# Mutating a nanobody against an SgrR family regulator

The target was an SgrR family transcriptional regulator from Bacillaceae.

Target sequence: MMRYGTYYLQLCDLFSTEDLIEVPLTRLAEEWKITTRYAKKIIQELHKQQIIEWTPGRGRGNLSKLRLLYDKHEVVIGLAKEHVRKRKIQEAFSVIQTHAPEVKENFVDWLSDPSL

Starting nanobody, numbered sequentially rather than by an antibody scheme: QVQLVESGGGPVEAGGSLRLSCAASGRTTDIYGMAWFRQAPGKEREFLSVLRRYSGRISIADSVKGRFTMSRDPAKITVYLQMNGLKPEDTAVYYCAAITELGPYLASDPRAYSDWGQGTQVTVSS

All structures and binding outcomes here were computed, not measured.

## 1. Leu106Gly

Against the target, the Leu106Gly variant was predicted to perform better than the starting nanobody. Leu106, in CDR3, had rested against target Leu69, whereas glycine made no lasting contact. Elsewhere, binder Tyr54 gained packing with target Val103, while CDR1 lost some with target Ser115 and Lys81. The contacts did not clearly explain the gain, though a more flexible CDR3 may have helped. This became the working design.

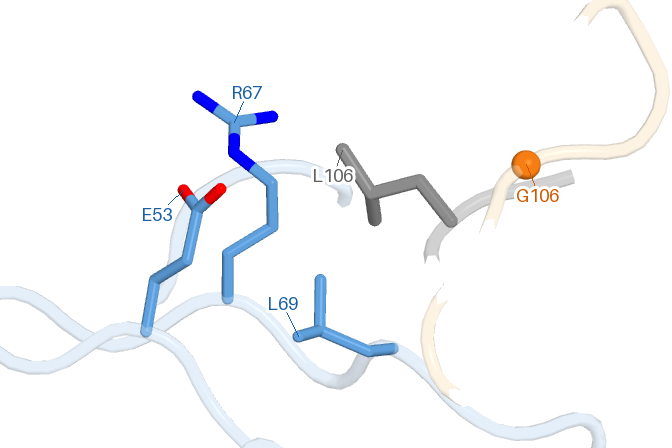
Leu106Gly, with the old side chain in gray, the new residue in orange, and target Glu53, Arg67 and Leu69 in blue. These views use one predicted model apiece and draw its polar contacts as dashes; the description keeps to bonds found in a majority of the models.

## 2. Pro104Gly

Checked in silico, Pro104Gly looked like a wash. The CDR3 proline had leaned on target Gln50, and glycine instead formed a backbone-to-backbone hydrogen bond with target Gln49. The binder also gained hydrogen bonds to target Tyr70 and Asp71 but lost its packing with Val103. These changes may have offset each other, and the mutation was not kept.

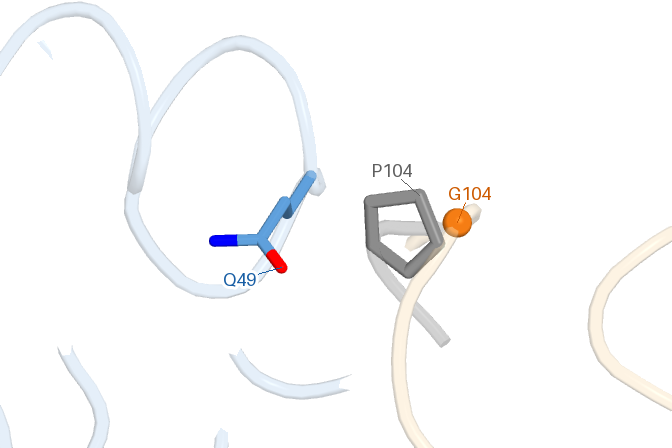
Pro104Gly near target Gln49, with the old binder laid onto the new pose.

## 3. Leu102Trp

Judged against the working design, the Leu102Trp variant's predicted hold on the target was far looser. Leu102 in CDR3 had nestled against target Tyr70 and Glu74, and with tryptophan no reliable binding arrangement emerged. The indole ring was probably too bulky for that space.

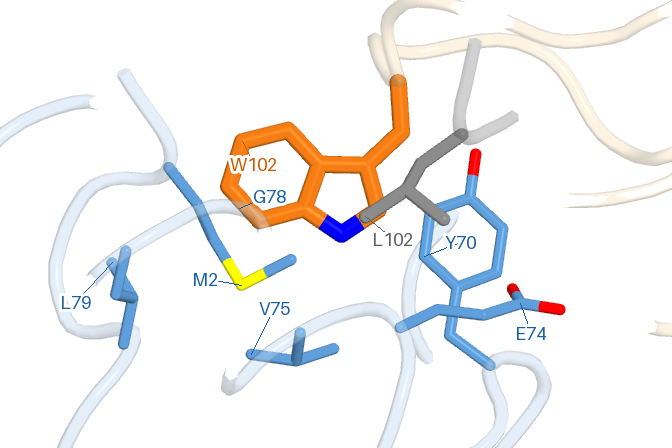
Leu102Trp among target Met2, Tyr70, Glu74, Val75, Gly78 and Leu79.

## 4. Thr29Tyr

The Thr29Tyr variant was predicted to perform far worse than the working design. Thr29 in CDR1 had both touched and hydrogen-bonded to target Asp113, but the variant could not be placed with confidence. Tyrosine carries its hydroxyl much farther from the backbone, so it likely could not reproduce that short-range bond.

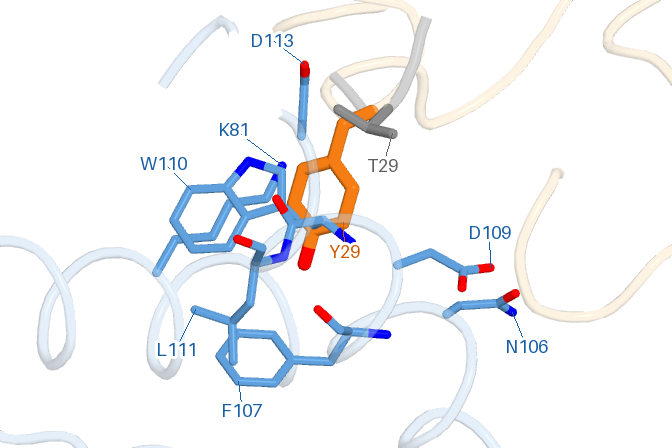
Thr29Tyr laid onto the earlier pose, near target Asp109, Trp110 and Asp113.

## 5. Asp30Lys, Ser55Asp and Gly103Ile

In silico, Asp30Lys, Ser55Asp and Gly103Ile together looked like a major downgrade. In the working design, Asp30 in CDR1 had no steady partner, Ser55 in CDR2 lay against target His73, and Gly103 in CDR3 grazed target Tyr70. The variant gave no trustworthy complex. Repulsion between the new aspartate and target Asp71 was plausible, but no single mutation could be blamed.

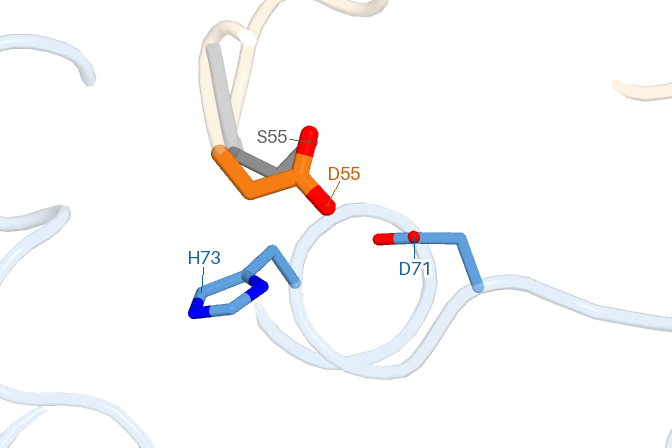
Ser55Asp laid onto the earlier pose, beside target Asp71 and His73.

## 6. Ser55Ile

With Ser55Ile, the modelled hold on the target was far looser than the working design's. The small, polar serine had sat against target His73, and the isoleucine variant found no convincing pose. A branched hydrocarbon probably fitted poorly beside target Asp71 and His73.

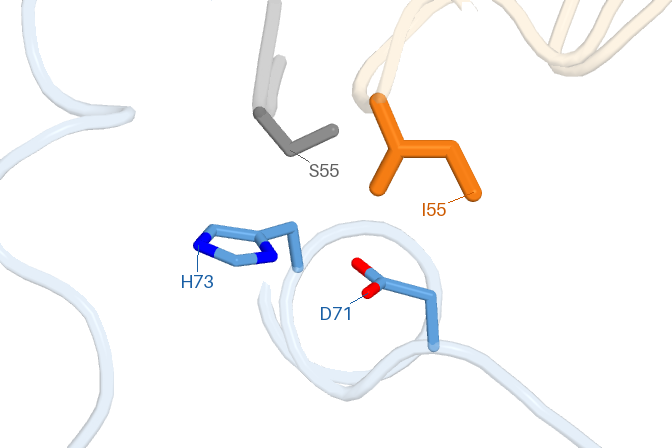
Ser55Ile beside target Asp71 and His73.

## 7. Arg27Tyr, Arg53Leu and Leu102Phe

The variant combining Arg27Tyr, Arg53Leu and Leu102Phe was predicted to perform far worse than the working design. Arg27 in CDR1 and Arg53 in CDR2 had only brushed target Ser115 and Asn106, respectively, while Leu102 had packed against target Tyr70 and Glu74. No dependable complex remained. Crowding by phenylalanine was one possible cause, although the lost positive charges could also have mattered.

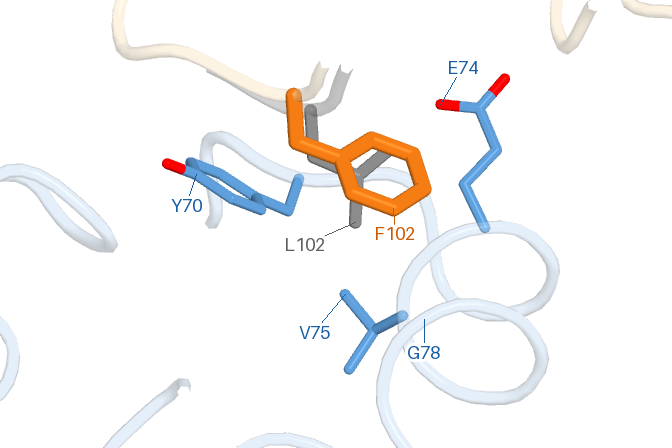
Leu102Phe laid onto the earlier pose, among target Tyr70, Glu74, Val75 and Gly78.

## 8. Arg52Gly

Checked computationally, Arg52Gly looked like a severe downgrade. Arg52 in CDR2 had formed a salt bridge with target Glu74. With that side chain gone, the binder had no well-defined position on the target, suggesting that the charge pair was an anchor.

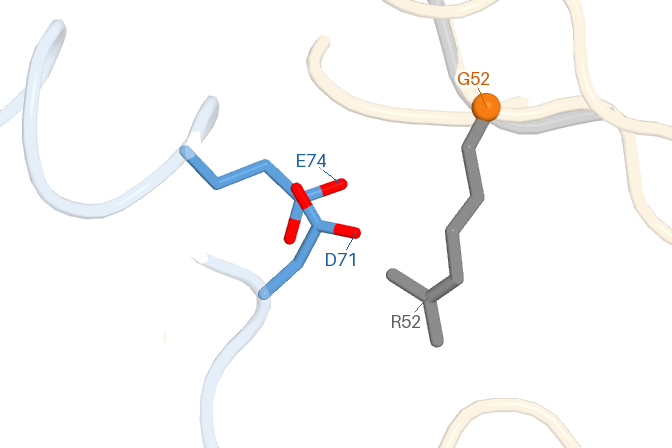
Arg52Gly laid onto the earlier pose, near target Asp71 and Glu74.

## 9. Arg52His

Judged against the working design, the Arg52His variant's predicted grip was far weaker. As with glycine, no credible pose emerged. Histidine is shorter than arginine and mostly uncharged at neutral pH, so the bridge to target Glu74 appeared to need reach, positive charge or both.

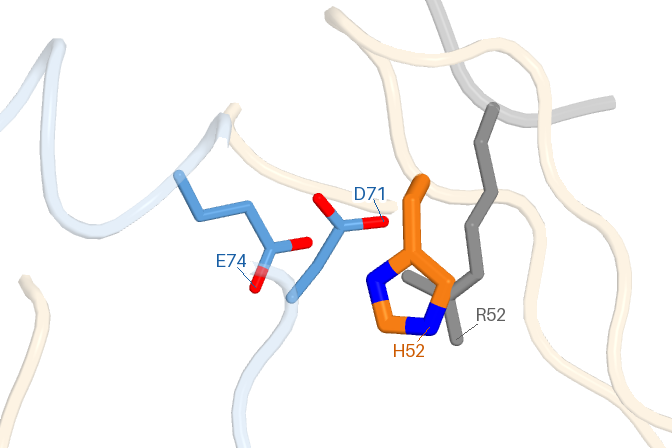
Arg52His near target Asp71 and Glu74.

## 10. Leu102Arg

Against the target, Leu102Arg was predicted to do far worse than the working design. Leucine's neighbours had been target Tyr70 and Glu74, yet even with that acid nearby, the arginine variant could not be positioned reliably. This spot seemed to need compact, nonpolar packing more than a complementary charge.

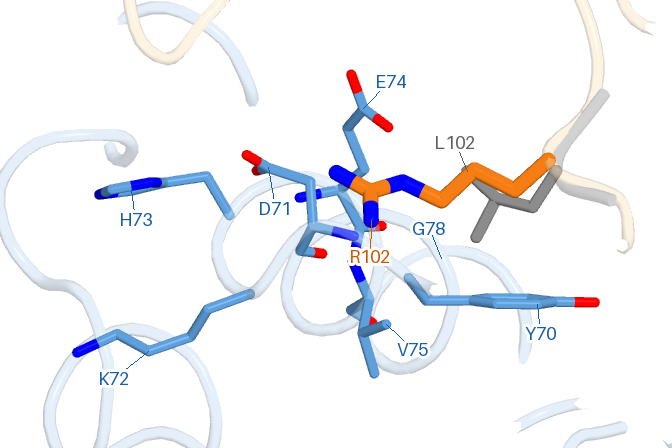
Leu102Arg laid onto the earlier pose, near target Tyr70, Asp71, Glu74 and Val75.

## 11. Tyr54Phe, Gly103Met and Pro104Arg

In silico, the combination of Tyr54Phe, Gly103Met and Pro104Arg looked like a downgrade. The binder adopted a different pose, with CDR2 residue 54 leaving target Ile77, Val103 and Asn106 for Asp71 and Glu74. Met103 lay against target Met2, Tyr70 and Val75, where glycine had only skimmed Tyr70.

Arg104 traded proline's contact with target Gln50 for backbone hydrogen bonds to Met1 and Met2 and a salt bridge to Glu82, but it also pressed against the like-charged target Arg85. The new contacts apparently did not make up for that repulsion or the shifted pose.

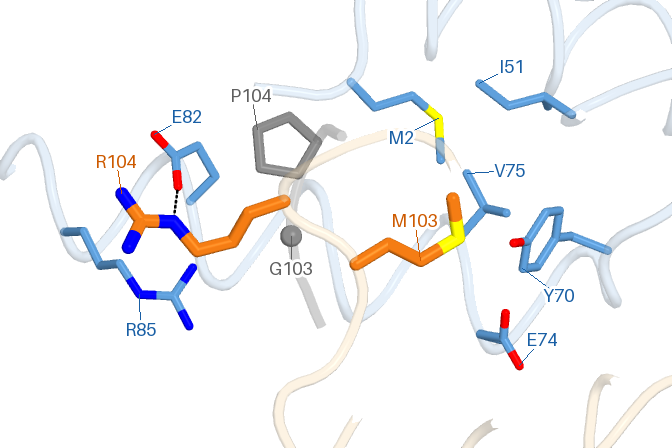
Pro104Arg and Gly103Met near target Met2, Tyr70, Glu82 and Arg85, with the old binder laid onto the new pose.

## 12. Tyr105Gly

Compared with the working design, the Tyr105Gly variant's predicted hold was far firmer. The CDR3 tyrosine had made no persistent contact, whereas glycine formed a backbone-to-backbone hydrogen bond with target Gln50. Removing the ring may have let the loop settle closer.

Binder Arg27 also gained a salt bridge with target Asp113 and packing with Asp113 and Leu116, while binder Tyr54 and Ser55 lost touch with target Val103 and His73, respectively. The working design now carried Tyr105Gly and Leu106Gly.

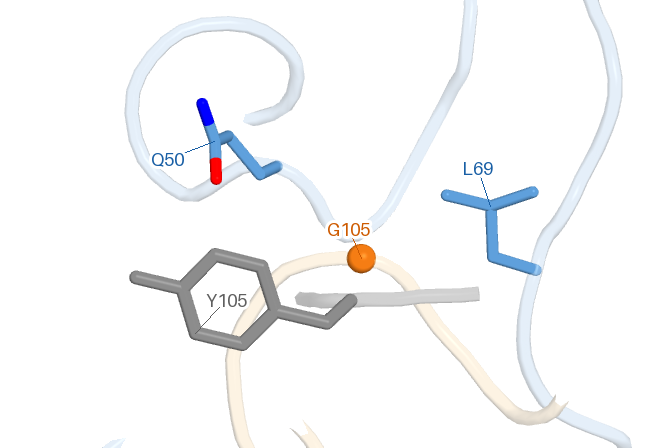
Tyr105Gly near target Gln50 and Leu69, with the old binder laid onto the new pose.

## 13. Arg52Pro, Leu102Pro and Gly105Glu

The variant with Arg52Pro, Leu102Pro and Gly105Glu was predicted to perform far worse than the new working design. Arg52 had engaged target Leu69, Asp71 and Glu74, Leu102 had contacted target Met1, Tyr70, Glu74 and Val75, and Gly105 had bonded to target Gln50. No reliable pose survived. Any of these losses, or loop distortion by proline, could have been responsible.

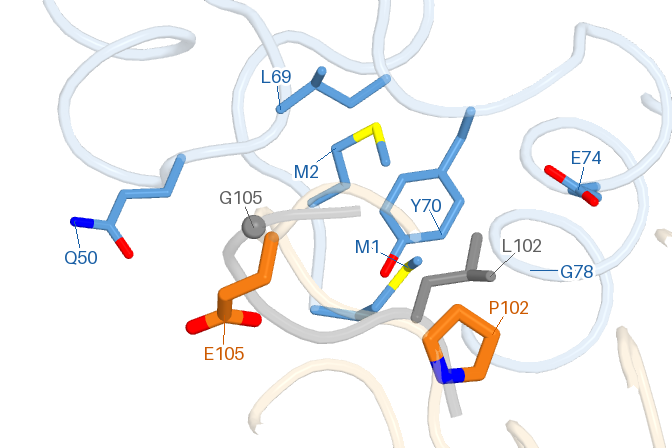
Leu102Pro and Gly105Glu laid onto the earlier pose, near target Gln50, Leu69, Tyr70 and Glu74.

## 14. Arg57Lys

Checked in silico, Arg57Lys came out about even with the working design and was not kept. Arg57 in CDR2 had formed a salt bridge with target Asp71, while lysine kept the charge but found no regular partner. This bridge seemed far more dispensable than the one from binder Arg52.

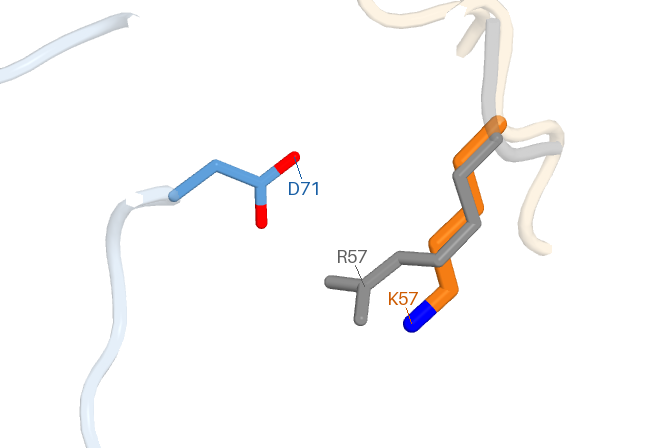
Arg57Lys near target Asp71.

## 15. Gly103Ile

Judged against the working design, Gly103Ile alone gave a far looser modelled hold. Glycine's backbone had hydrogen-bonded to target Tyr70, whereas isoleucine bonded through its backbone to target Glu74 and rested against it. Binder Gly105 gained a backbone bond with target Leu69, but CDR1 lost its salt bridge to target Asp113 and packing with Lys81. A side chain here probably displaced CDR3, with effects across the interface.

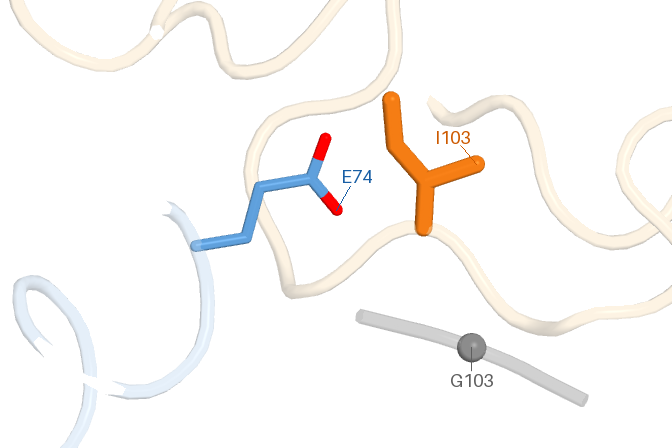
Gly103Ile beside target Glu74, with the old binder laid onto the new pose.

## 16. Ser55Tyr

Against the target, Ser55Tyr was predicted to fare far worse than the working design. Serine had hydrogen-bonded to target Asp71. In a different pose, tyrosine instead lay against target Met2, Tyr70, Glu74, Val75 and Gly78, largely the patch that binder Leu102 had occupied. The ring probably could not be accommodated in serine's place.

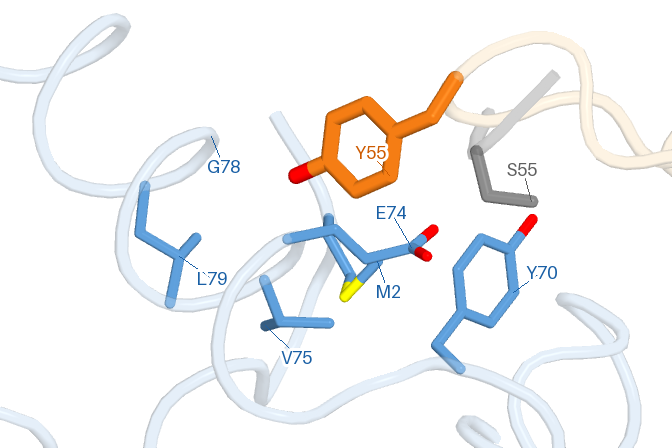
Ser55Tyr among target Met2, Tyr70, Glu74 and Val75, with the old binder laid onto the new pose.

## 17. Ser55Ile

Checked in silico again, now alongside Tyr105Gly, Ser55Ile looked like a large downgrade. Isoleucine touched target Asp71 and His73 but could not supply serine's hydrogen bond to Asp71. Binder Arg27 lost its salt bridge to target Asp113, and binder Tyr32 switched its hydrogen bond from target Lys81 to the Gly78 backbone. Both backgrounds pointed to a preference for a small, neutral, polar residue.

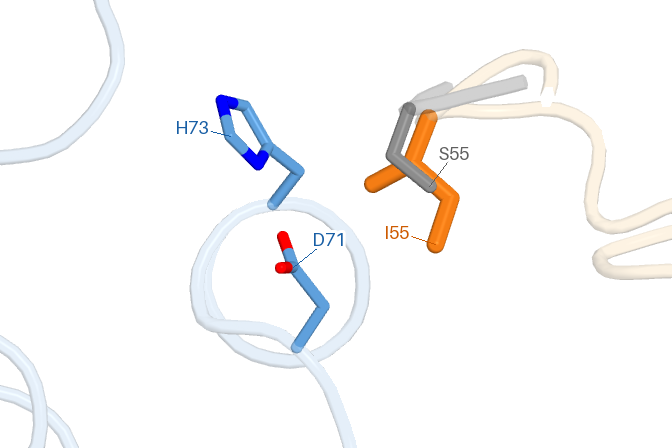
Ser55Ile next to target Asp71 and His73.

## 18. Gly33Leu, Leu102Ile and Pro104Gly

With Gly33Leu, Leu102Ile and Pro104Gly together, the predicted hold was firmer than the working design's. Leu33 in CDR1 reached target Glu74, where glycine had offered no stable contact. Ile102 kept leucine's packing with target Tyr70, Glu74 and Val75 and exchanged Met1 for Met2. Gly104 replaced proline's packing against target Gln50 with glancing contacts to Gln49, Gln50 and Tyr70.

Binder Arg52 added a salt bridge to target Glu18, and binder Gly105 a backbone hydrogen bond to target Tyr70. Binder Tyr54 and Arg111 lost contacts with target His73 and Gln50, respectively. All three mutations were kept, and none could be credited alone.

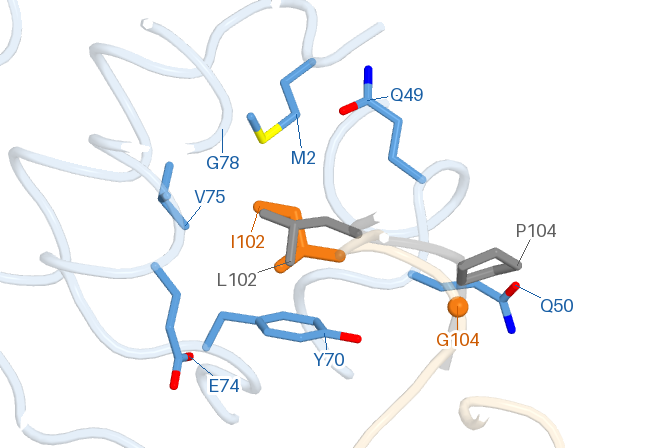
Leu102Ile and Pro104Gly near target Met2, Gln49, Gln50, Tyr70, Glu74 and Val75.

## The final design and what the target wants

Variant 18 was the best overall, carrying Gly33Leu, Leu102Ile, Pro104Gly, Tyr105Gly and Leu106Gly. It was predicted to bind far better than the starting nanobody, with a confidently modelled interface.

Final sequence: QVQLVESGGGPVEAGGSLRLSCAASGRTTDIYLMAWFRQAPGKEREFLSVLRRYSGRISIADSVKGRFTMSRDPAKITVYLQMNGLKPEDTAVYYCAAITEIGGGGASDPRAYSDWGQGTQVTVSS

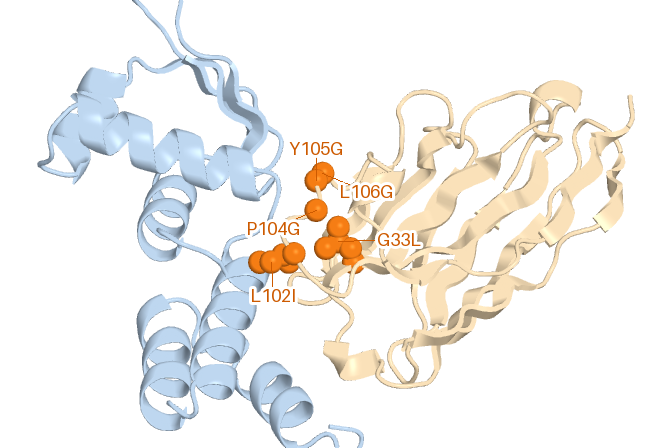
The whole final complex, with the target in pale blue, the binder in pale orange and the side chains that differ from the start as orange spheres.

The predictions favored an interface centred on target Tyr70, Asp71 and Glu74. On the binder, that meant arginine at 52 to pair with Glu74, serine at 55 to bond with Asp71, and leucine or isoleucine at 102 to fit against Tyr70, Glu74 and Val75. They also favored a glycine-rich CDR3, with Gly103 and Gly105 offering their backbones to target Tyr70 and Gln50, and glycine preferred over leucine at 106. Binder Leu33 and Gly104 appeared in an improvement only in combination.

Around that core, the best model kept binder Arg27, Thr29 and Asp30 along the target's C-terminal stretch, and binder Tyr32 and Tyr54 against target Ile77. The predictions argued against replacing binder Arg52, adding bulk at 29, 55 or 103, or placing a large aromatic or a positive charge at 102.